# A minibinder for an Actinomycetes sensor histidine kinase

An arginine on one of the target's helices stands out at this site, meeting the starting binder through a salt bridge, a backbone hydrogen bond and contact with a phenylalanine. The target is a two-component system sensor histidine kinase from Actinomycetes, possibly a single domain of it. All structures and changes in binding described here are computer predictions, not lab measurements.

Target sequence: MGAIASFVRTDPDRARELLLEFADFTRYSFRRHGNYTTLAEELRSVERYLLLEQARFDDRLKVTLRIAPEVLPVTVPFLCIQPLVENAVRHGLEASADKADGVGRLWITARDLDQECVIEVEDDGTGEDPERVRRALAGDTSMDSVGLGNVDARLRNAYGDDYGLVVETARGAGTKVTVRVPKFAPGVHV

Starting binder: GKMEVLLDFKKGGSYILEFDAPENEEEAEKFVERILDLFEEKGVDDSFEAASLLAKILMVFKLNNPDASDERFDFVADTLLKIFDRFVEENQ

Structure prediction before any mutation:
Amino acid sequence: MGAIASFVRTDPDRARELLLEFADFTRYSFRRHGNYTTLAEELRSVERYLLLEQARFDDRLKVTLRIAPEVLPVTVPFLCIQPLVENAVRHGLEASADKADGVGRLWITARDLDQECVIEVEDDGTGEDPERVRRALAGDTSMDSVGLGNVDARLRNAYGDDYGLVVETARGAGTKVTVRVPKFAPGVHV
Amino acid sequence: GKMEVLLDFKKGGSYILEFDAPENEEEAEKFVERILDLFEEKGVDDSFEAASLLAKILMVFKLNNPDASDERFDFVADTLLKIFDRFVEENQ
């Protein structure tokens, strides 16, 4: 019993393969002037990370992706989605023991909304104190354990101060992070 | 410059790792030893957990160094793979 469980949980060849695939995608994330990539490439990196997390946590994590195909070529800042997904995984897993079926859930959606692509990362975790989030986005690194402030800053640097992360959260209510990117921005290309 | 990454250990809770990415073999060996010691301290005994934590460190490096050369990125990635391989050897 224990030997079989240990062998299964420590499949090092498969784990190494996933780590190498993640490294390859991270290396090959296409970067042009201004540190941009396509949403498609960003989501491929996210998928590799999620494969590692789902292997790590088995059936305790369920991920749903609903991506409108027409937004896949949209140019986004490099690594603007990955940290949001990591945050959602952590929140979902922290709360999974409190769920009736023991499963933490997260949703990644991307929609075409006229002049913008709207990307949402939502989890059914316990949520967070909105004041802690506000301080993290304002640059307080002690409150920004997953780098949300860095993502917020990069979005504002790319598209102006009207852009940036919108975080909806409260204790007991999960977290939803929304990223808006203009579909066509002068000087932003891959 | 120093970077920070939040590592969520299955047994050891959350930990904020503050690090400089290694730039040469001497620094790489020190980094390897440091991370393996951390994995042992935090009770990492699952190769998928080790891989996931190392992937996160690599992502944070890339996020903080988007202009790093391919050679720089490869050196850091190779160091992290060395950590993984040493972790497997020590837990076989």
């Amino acid at each position: 019993m224990g030997a079989i469980a240990s062998f299964v949980r420590t499949d090092p060849d498969r784990a190494r393969e996933l780590l190498l695939e993640f490294a390859d995608f991270t290396r090959y994330s296409f970067r042009r002037h201004g540190n941009y990539t396509t949403l498609a490439e960003e989501l491929r990196s996210v998928e590799r990370y999620l494969l590692l997390e789902q292997a790590r946590f088995d059936d305790r994590l369920k991920v749903t992706l609903r991506i409108a195909p027409e937004v896949l070529p949209v140019t986004v800042p490099f690594l603007c989605i990955q940290p949001l997904v990591e945050n959602a995984v952590r929140h979902g897993l922290e709360a999974s023991a409190d769920k009736a079926d023991g499963v933490g859930r997260l949703w990644i959606t991307a929609r075409d909304l006229d002049q913008e692509c709207v990307i949402e990362v939502e989890d059914d975790g316990t949520g967070e104190d909105p004041e802690r989030v506000r301080r993290a986005l304002a640059g307080d690194t002690s409150m920004d354990s997953v780098g949300l402030g860095n993502v917020d800053a990069r979005l504002r640097n790319a598209y102006g101060d009207d852009y940036g992360l919108v975080v909806e959260t409260a204790r007991g209510a999960g977290t939803k992070v929304t990223v808006r990117v203009p579909k066509f921005a002068p000087g932003v290309h891959v | 410059g120093k970077m920070e990454v939040l590592l969520d250990f299955k047994k050891g809770g959350s930990y904020i790792l503050e690090f400089d990415a290694p730039e040469n073999e001497e620094e790489a060996e020190k980094f390897v030893e440091r991370i393996l010691d951390l994995f042992e301290e935090k009770g990492v005994d699952d190769s998928f957990e080790a891989a996931s934590l190392l992937a996160k460190i690599l992502m944070v490096f890339k996020l903080n160094n988007p202009d790093a050369s391919d050679e720089r990125f490869d050196f850091v990635a190779d160091t992290l793979l060395k950590i993984f391989d040493r972790f497997v050897e020590e837990n076989q």

That arginine is target Arg56. The 92-residue binder faces the site with its second and third helices, its first strand and a loop. In each round, a script makes one or more swaps in the baseline, the best design so far, and the result is compared with that baseline. Swaps always refer to binder residues.

## Round 1: p.Lys56Tyr

The swap p.Lys56Tyr is predicted to be harmful. Binder Lys56, in helix 2, rests against target Glu86, and the tyrosine keeps that contact while adding a hydrogen bond. Elsewhere, binder Asp8 gains a salt bridge to target Arg90, and binder Asp70 loses one to target Arg27. Removing a positive charge beside Glu86 may be the cost, though the contacts give no clear explanation. The baseline stays.

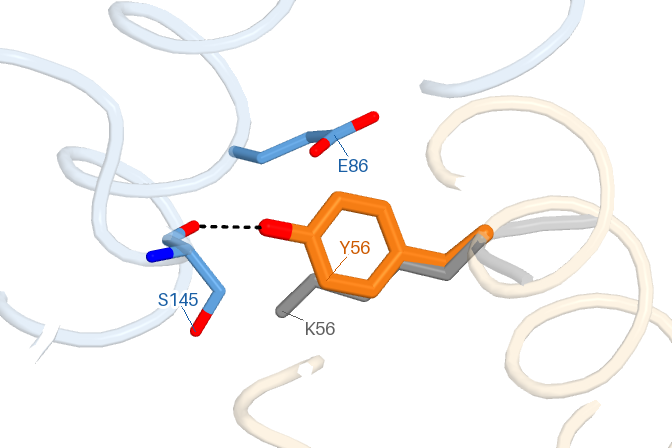
The swap p.Lys56Tyr near target Glu86 and Ser145, with the old side chain in gray, the new one in orange and target residues in blue. These views use one predicted model apiece and draw its polar contacts as dashes; only those that persist from model to model count as bonds in the text.

## Round 2: p.Leu6Ser + p.Ser52Tyr + p.Leu63Tyr

With p.Leu6Ser + p.Ser52Tyr + p.Leu63Tyr, the modelled interface deteriorates. In strand 1, binder Leu6 lies against target Arg90 and Ser145, whereas the smaller serine only grazes Ser145. In helix 2, binder Tyr52 keeps the old serine's hydrogen bond to target Glu53 and spreads over target Tyr49, Leu52 and Arg56. Binder Tyr63 stays on target Leu79 but trades Asn150 for Phe30 and Phe78.

The added aromatic contact brings no net benefit, and no single swap can be blamed. All are dropped.

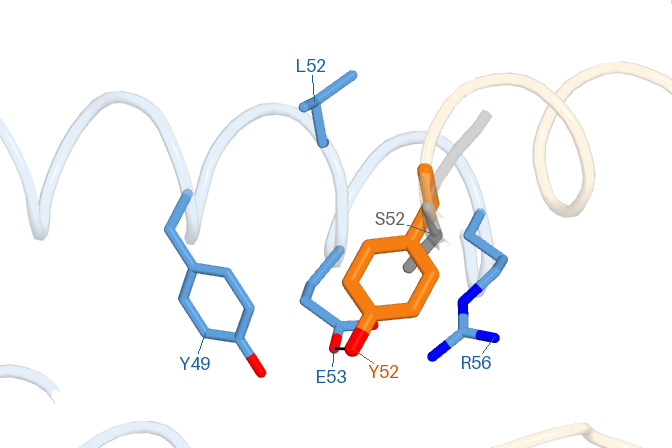
The swap p.Ser52Tyr with target Tyr49, Leu52, Glu53 and Arg56.

## Round 3: p.Glu49Gln

The p.Glu49Gln design is expected to be a weaker binder. Binder Glu49, in helix 2, forms a salt bridge with target Arg56. Glutamine has nearly the same shape and still touches the arginine, but without a charge it cannot make the bridge. That is the likeliest cause, although binder Asp70 also loses its bridge to target Arg27. Glu49 is retained.

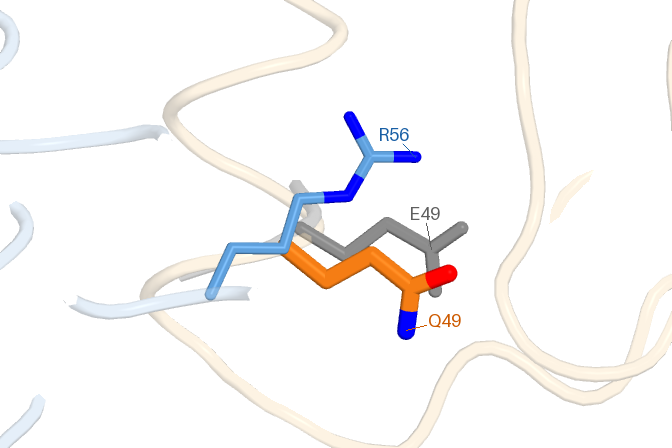
The swap p.Glu49Gln beside target Arg56.

## Round 4: p.Ser52Ala + p.Lys62Arg

After p.Ser52Ala + p.Lys62Arg, both in helix 2, the modelled interface improves. Binder Ala52 gives up the hydrogen bond to target Glu53 and only brushes its surroundings. Binder Arg62 keeps the lysine's contacts with target Thr26 and Phe78, exchanges Leu79 for Phe30, and no longer sits close to the like charge of target Arg31.

Elsewhere, binder Lys56 forms a salt bridge with target Glu86, and binder Lys10 hydrogen bonds to the backbone of target Arg56. A small side chain at 52 may let the helix settle better, but the two effects cannot be separated. Both swaps enter the baseline.

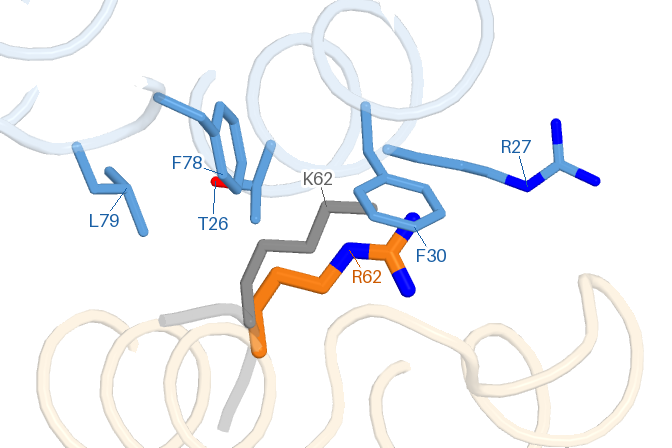
The swap p.Lys62Arg with target Thr26, Arg27, Phe30, Phe78 and Leu79.

## Round 5: p.Leu6Glu + p.Arg62Lys

The pair p.Leu6Glu + p.Arg62Lys is predicted to be harmless, ranking about level with the baseline. Where binder Leu6 simply touches target Arg90, glutamate makes a salt bridge and also hydrogen bonds to target Ser145, but it approaches the negative target Glu94. Binder Lys62 keeps the arginine's neighbours and regains target Leu79, while binder Asp70 lets go of target Arg27. Gains and losses may cancel. Neither swap is kept.

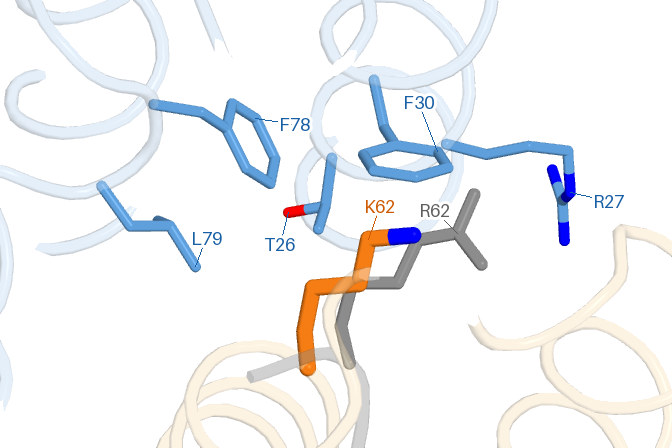
The swap p.Arg62Lys with target Thr26, Arg27, Phe30, Phe78 and Leu79.

## Round 6: p.Met59Lys

With p.Met59Lys, the design is expected to be a stronger binder. Binder Met59, in helix 2, lies against target Gln82 and Glu86. Lysine instead runs along target Phe22 and Phe30 and forms a salt bridge with Glu86. Binder Arg62 also gains a hydrogen bond to the backbone of target Arg27, though it comes near target Arg31.

Lysine probably suits this spot because its hydrocarbon stem can lie on aromatic rings while its charged tip reaches the acid. As the only swap, it earns the credit and joins the baseline.

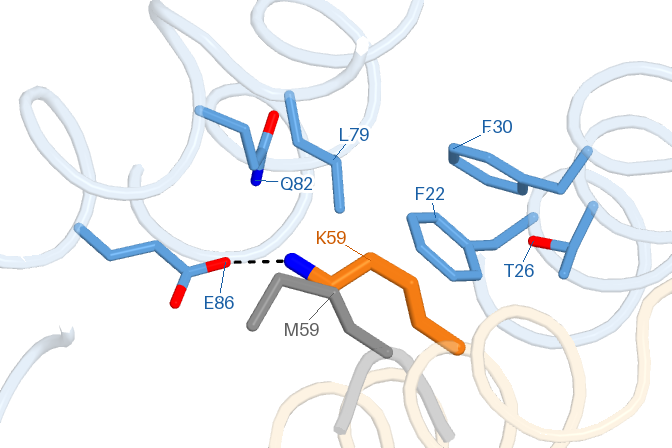
The swap p.Met59Lys among target Phe22, Thr26, Phe30, Leu79, Gln82 and Glu86.

## Round 7: p.Leu53Pro + p.Leu81Lys

Under p.Leu53Pro + p.Leu81Lys, the modelled interface deteriorates sharply. Binder Leu53 only skims target Arg56, and proline there makes no lasting contact. Binder Leu81, in helix 3, covers target Arg16, Leu19 and Leu20, all of which the lysine abandons for target Ala23.

Either swap could be responsible: proline tends to disrupt a helix such as helix 2, and a charged group is a poor partner for two leucines. Both are discarded.

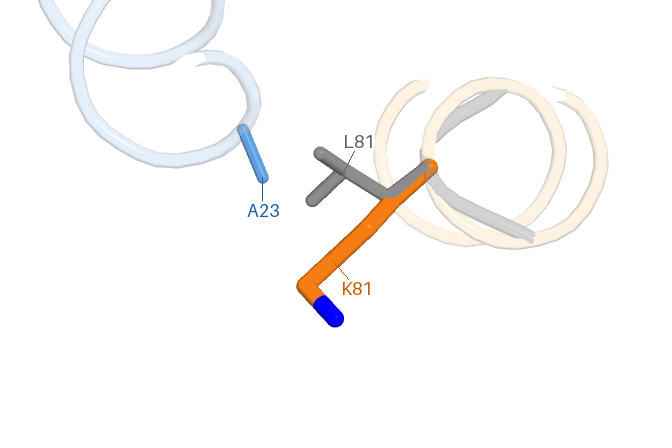
The swap p.Leu81Lys near target Ala23, with the old binder laid onto the new pose.

## Round 8: p.Glu49Asp

The swap p.Glu49Asp leaves predicted binding about the same. Although shorter, binder Asp49 preserves both the contact and the salt bridge with target Arg56. Read alongside the glutamine of round 3, this suggests that negative charge matters more here than length. The baseline keeps Glu49.

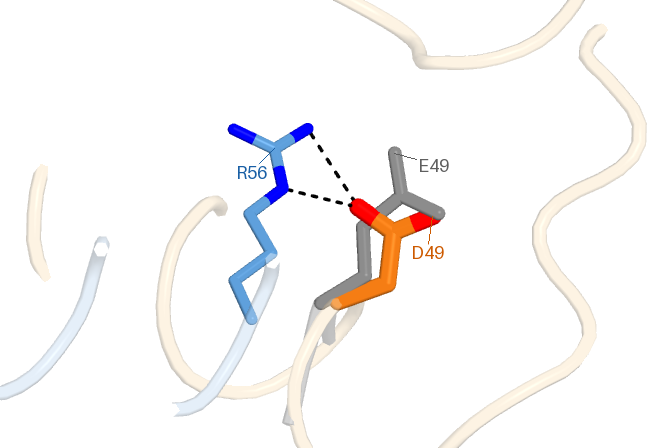
The swap p.Glu49Asp beside target Arg56.

## Round 9: p.Lys59Tyr + p.Asp70Gly

The combination p.Lys59Tyr + p.Asp70Gly is predicted to be very harmful. Binder Tyr59 touches target Phe22, Leu79, Gln82, Pro83 and Glu86, but loses the lysine's salt bridge and its contact with target Phe30. In helix 3, binder Asp70 bridges to target Arg27 and Arg31, while glycine hardly reaches Arg31.

Wider contact apparently cannot replace the charge pairs, and glycine may also loosen the helix. Each swap's share is unknown, and neither is carried forward.

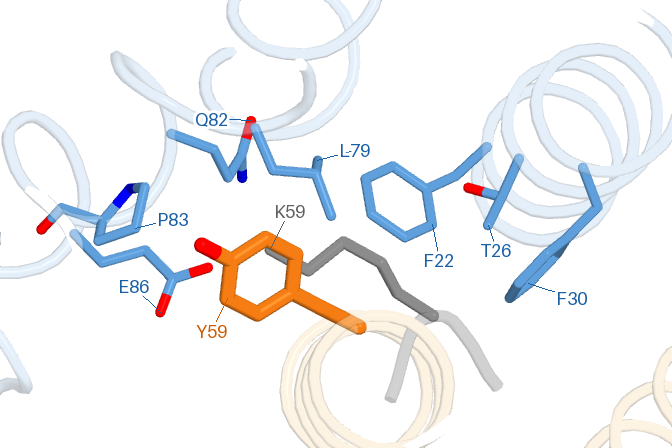
The swap p.Lys59Tyr among target Phe22, Thr26, Phe30, Leu79, Gln82, Pro83 and Glu86.

## Round 10: p.Asp8Glu + p.Pro66Glu + p.Asp70Glu

A weaker binder is expected from p.Asp8Glu + p.Pro66Glu + p.Asp70Glu. In strand 1, binder Glu8 keeps the backbone hydrogen bond to target Arg56 and the contact with Arg90, but nears the like charge of target Glu94. Binder loop position 66 touches the target only lightly with either residue. Binder Glu70 still meets target Arg27, yet makes neither of the aspartate's salt bridges.

Conserving a charge does not guarantee conserving its pairing, which may account for part of the decline. The baseline is unchanged.

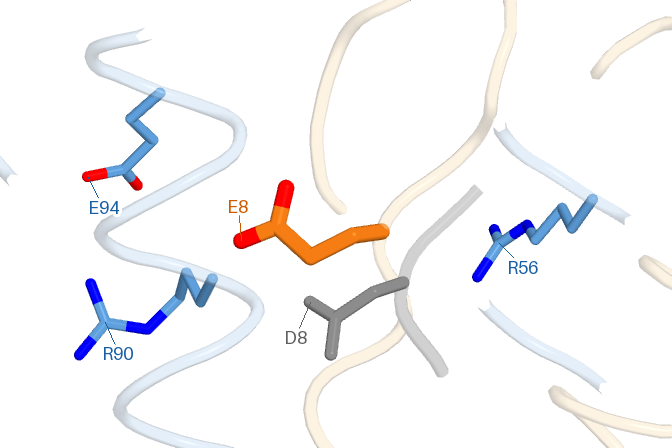
The swap p.Asp8Glu with target Arg56, Arg90 and Glu94.

## Round 11: p.Phe9Tyr + p.Ala55Met

The modelled interface deteriorates with p.Phe9Tyr + p.Ala55Met. Binder loop position 9 has only glancing contact with target Arg56, before and after. In helix 2, binder Ala55 sits against target Phe22, and methionine extends further to target Leu19, Tyr49 and Leu52.

Meanwhile, binder Phe48 loses target Leu18, and binder Arg62 loses its hydrogen bond to the backbone of target Arg27. The larger side chain may nudge the helix aside, though it is not tested alone. Both swaps are dropped.

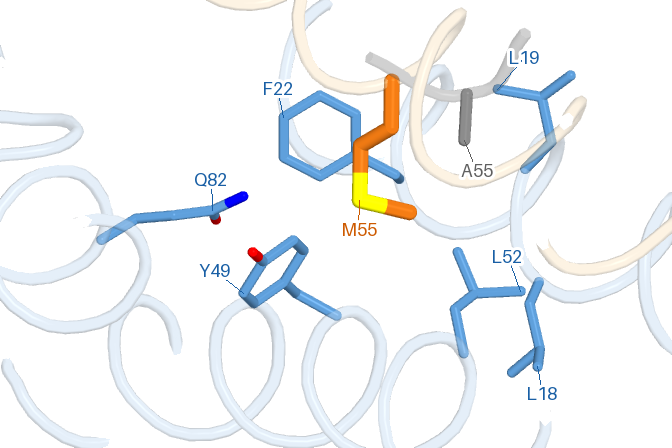
The swap p.Ala55Met among target Leu18, Leu19, Phe22, Tyr49, Leu52 and Gln82.

## Round 12: p.Glu49Tyr + p.Phe84Tyr

The design with p.Glu49Tyr + p.Phe84Tyr is expected to be a much weaker binder. Binder Tyr49 touches target Arg56 without a salt bridge. In helix 3, binder Tyr84 keeps the phenylalanine's contacts with target Pro12, Ala15, Arg16 and Leu19, and adds a hydrogen bond to the Pro12 backbone.

The missing acid at 49 fits rounds 3 and 8, but the contacts do not explain why this fall is so large. Neither swap is kept.

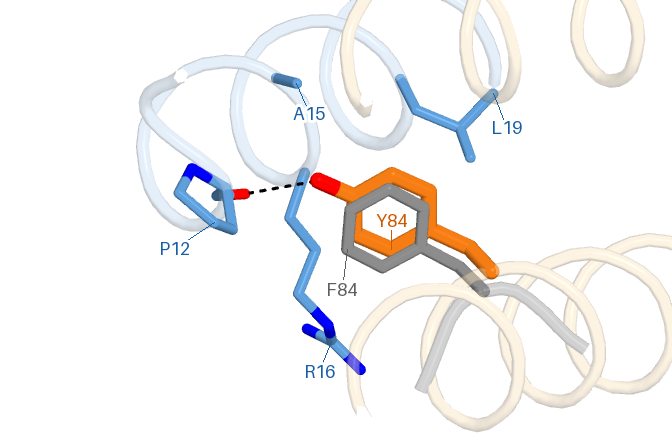
The swap p.Phe84Tyr with target Pro12, Ala15, Arg16 and Leu19.

## Round 13: p.Leu53Phe + p.Lys56Tyr + p.Arg62Lys

Together, p.Leu53Phe + p.Lys56Tyr + p.Arg62Lys are predicted to be helpful. All lie in helix 2. Binder Phe53 turns a faint touch on target Arg56 into firm contact, plausibly because aromatic rings pair well with arginine's flat, charged end. Binder Tyr56 gives up the salt bridge to target Glu86 and lies against target Tyr49, Leu52 and Glu53, hydrogen bonding to the last. Binder Lys62 reproduces the arginine's contacts.

Tyr56 alone is unfavorable in round 1, where it faces Glu86. Here it has different partners, and binder Lys59 supplies a charge for Glu86, so context may matter. Its companions could also be outweighing a cost. All three swaps enter the baseline.

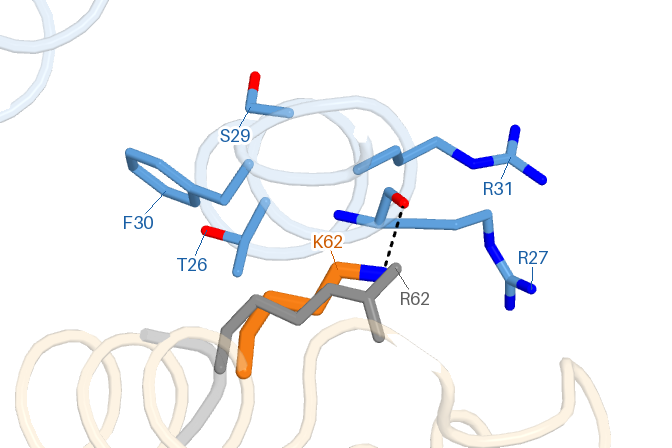
The swap p.Arg62Lys with target Thr26, Arg27, Ser29, Phe30 and Arg31.

## Round 14: p.Glu49Pro + p.Phe53His

With p.Glu49Pro + p.Phe53His, the modelled interface deteriorates severely. Binder Pro49 loses the salt bridge and scarcely reaches target Ala55 and Arg56, while binder His53 still contacts Arg56. Binder Lys10 gains a salt bridge to target Asp58 but releases Arg56 and Phe57. The hold around the arginine seems to unravel, perhaps helped by proline straining helix 2. The baseline stands.

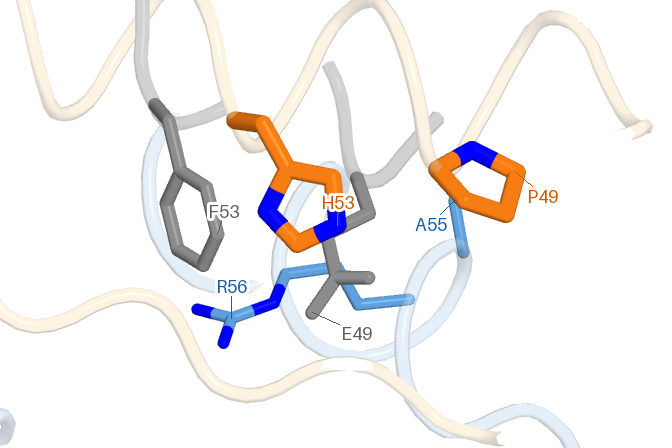
The swaps p.Glu49Pro + p.Phe53His beside target Ala55 and Arg56.

## Round 15: p.Phe73Ala + p.Phe84His

The helix 3 pair p.Phe73Ala + p.Phe84His is predicted to be strongly harmful. Binder Phe73 rests on target Thr26 and Arg27, which alanine is too short to hold. Binder His84 keeps target Ala15, Arg16 and Leu19 but loses Pro12. Binder Tyr56 also slips off target Leu52 and Glu53. Losing large nonpolar surfaces probably loosens the fit, though the swaps are not separated. Both are discarded.

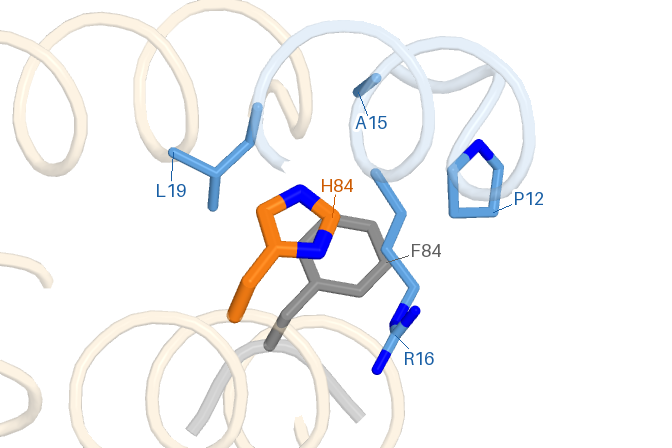
The swap p.Phe84His with target Pro12, Ala15, Arg16 and Leu19.

## The final design

The best design is the baseline from round 13. It is expected to be a much stronger binder than the start, and its interface is predicted with confidence. It carries p.Ser52Ala + p.Leu53Phe + p.Lys56Tyr + p.Met59Lys, with position 62 back at its original lysine.

Final binder: GKMEVLLDFKKGGSYILEFDAPENEEEAEKFVERILDLFEEKGVDDSFEAAAFLAYILKVFKLNNPDASDERFDFVADTLLKIFDRFVEENQ

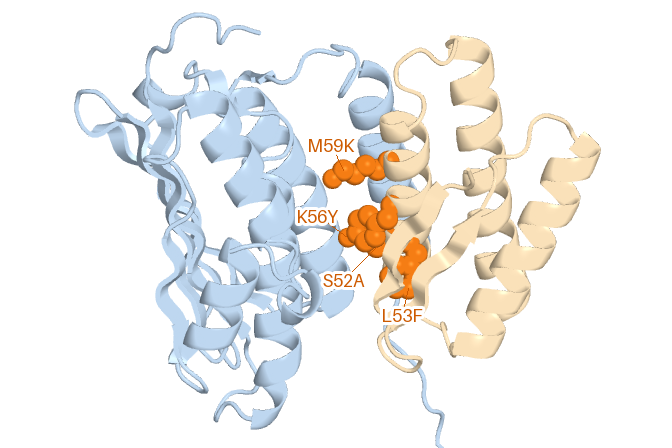
The whole final complex, with the target in pale blue, the binder in pale orange and side chains that differ from the start as orange spheres.

## What the predictions favor

The clearest preferences, each supported by single swaps, are an acid at binder position 49 for target Arg56 and a lysine at binder 59 for target Glu86 and its neighbouring aromatic rings. Binder Asp8, Lys10 and Phe53 complete the modelled hold on Arg56.

Evidence from combined swaps favors small residues at binder 52 and 55, and either lysine or arginine at 62. Tyrosine at 56 succeeds only in company. Along the target helix from Pro12 to Arg27, the predictions favor keeping the large nonpolar binder residues Phe73, Leu81 and Phe84. Binder Phe48, Leu54 and Leu58 also cover this stretch, and binder Asp74 and Asp85 pair with target Arg27 and Arg16, though none of these is varied.

The predictions argue against removing the charge at binder 49, placing proline in helix 2, making the nonpolar contacts of helix 3 smaller or more polar, and adding bulk at the expense of a charge pair that no other residue takes over.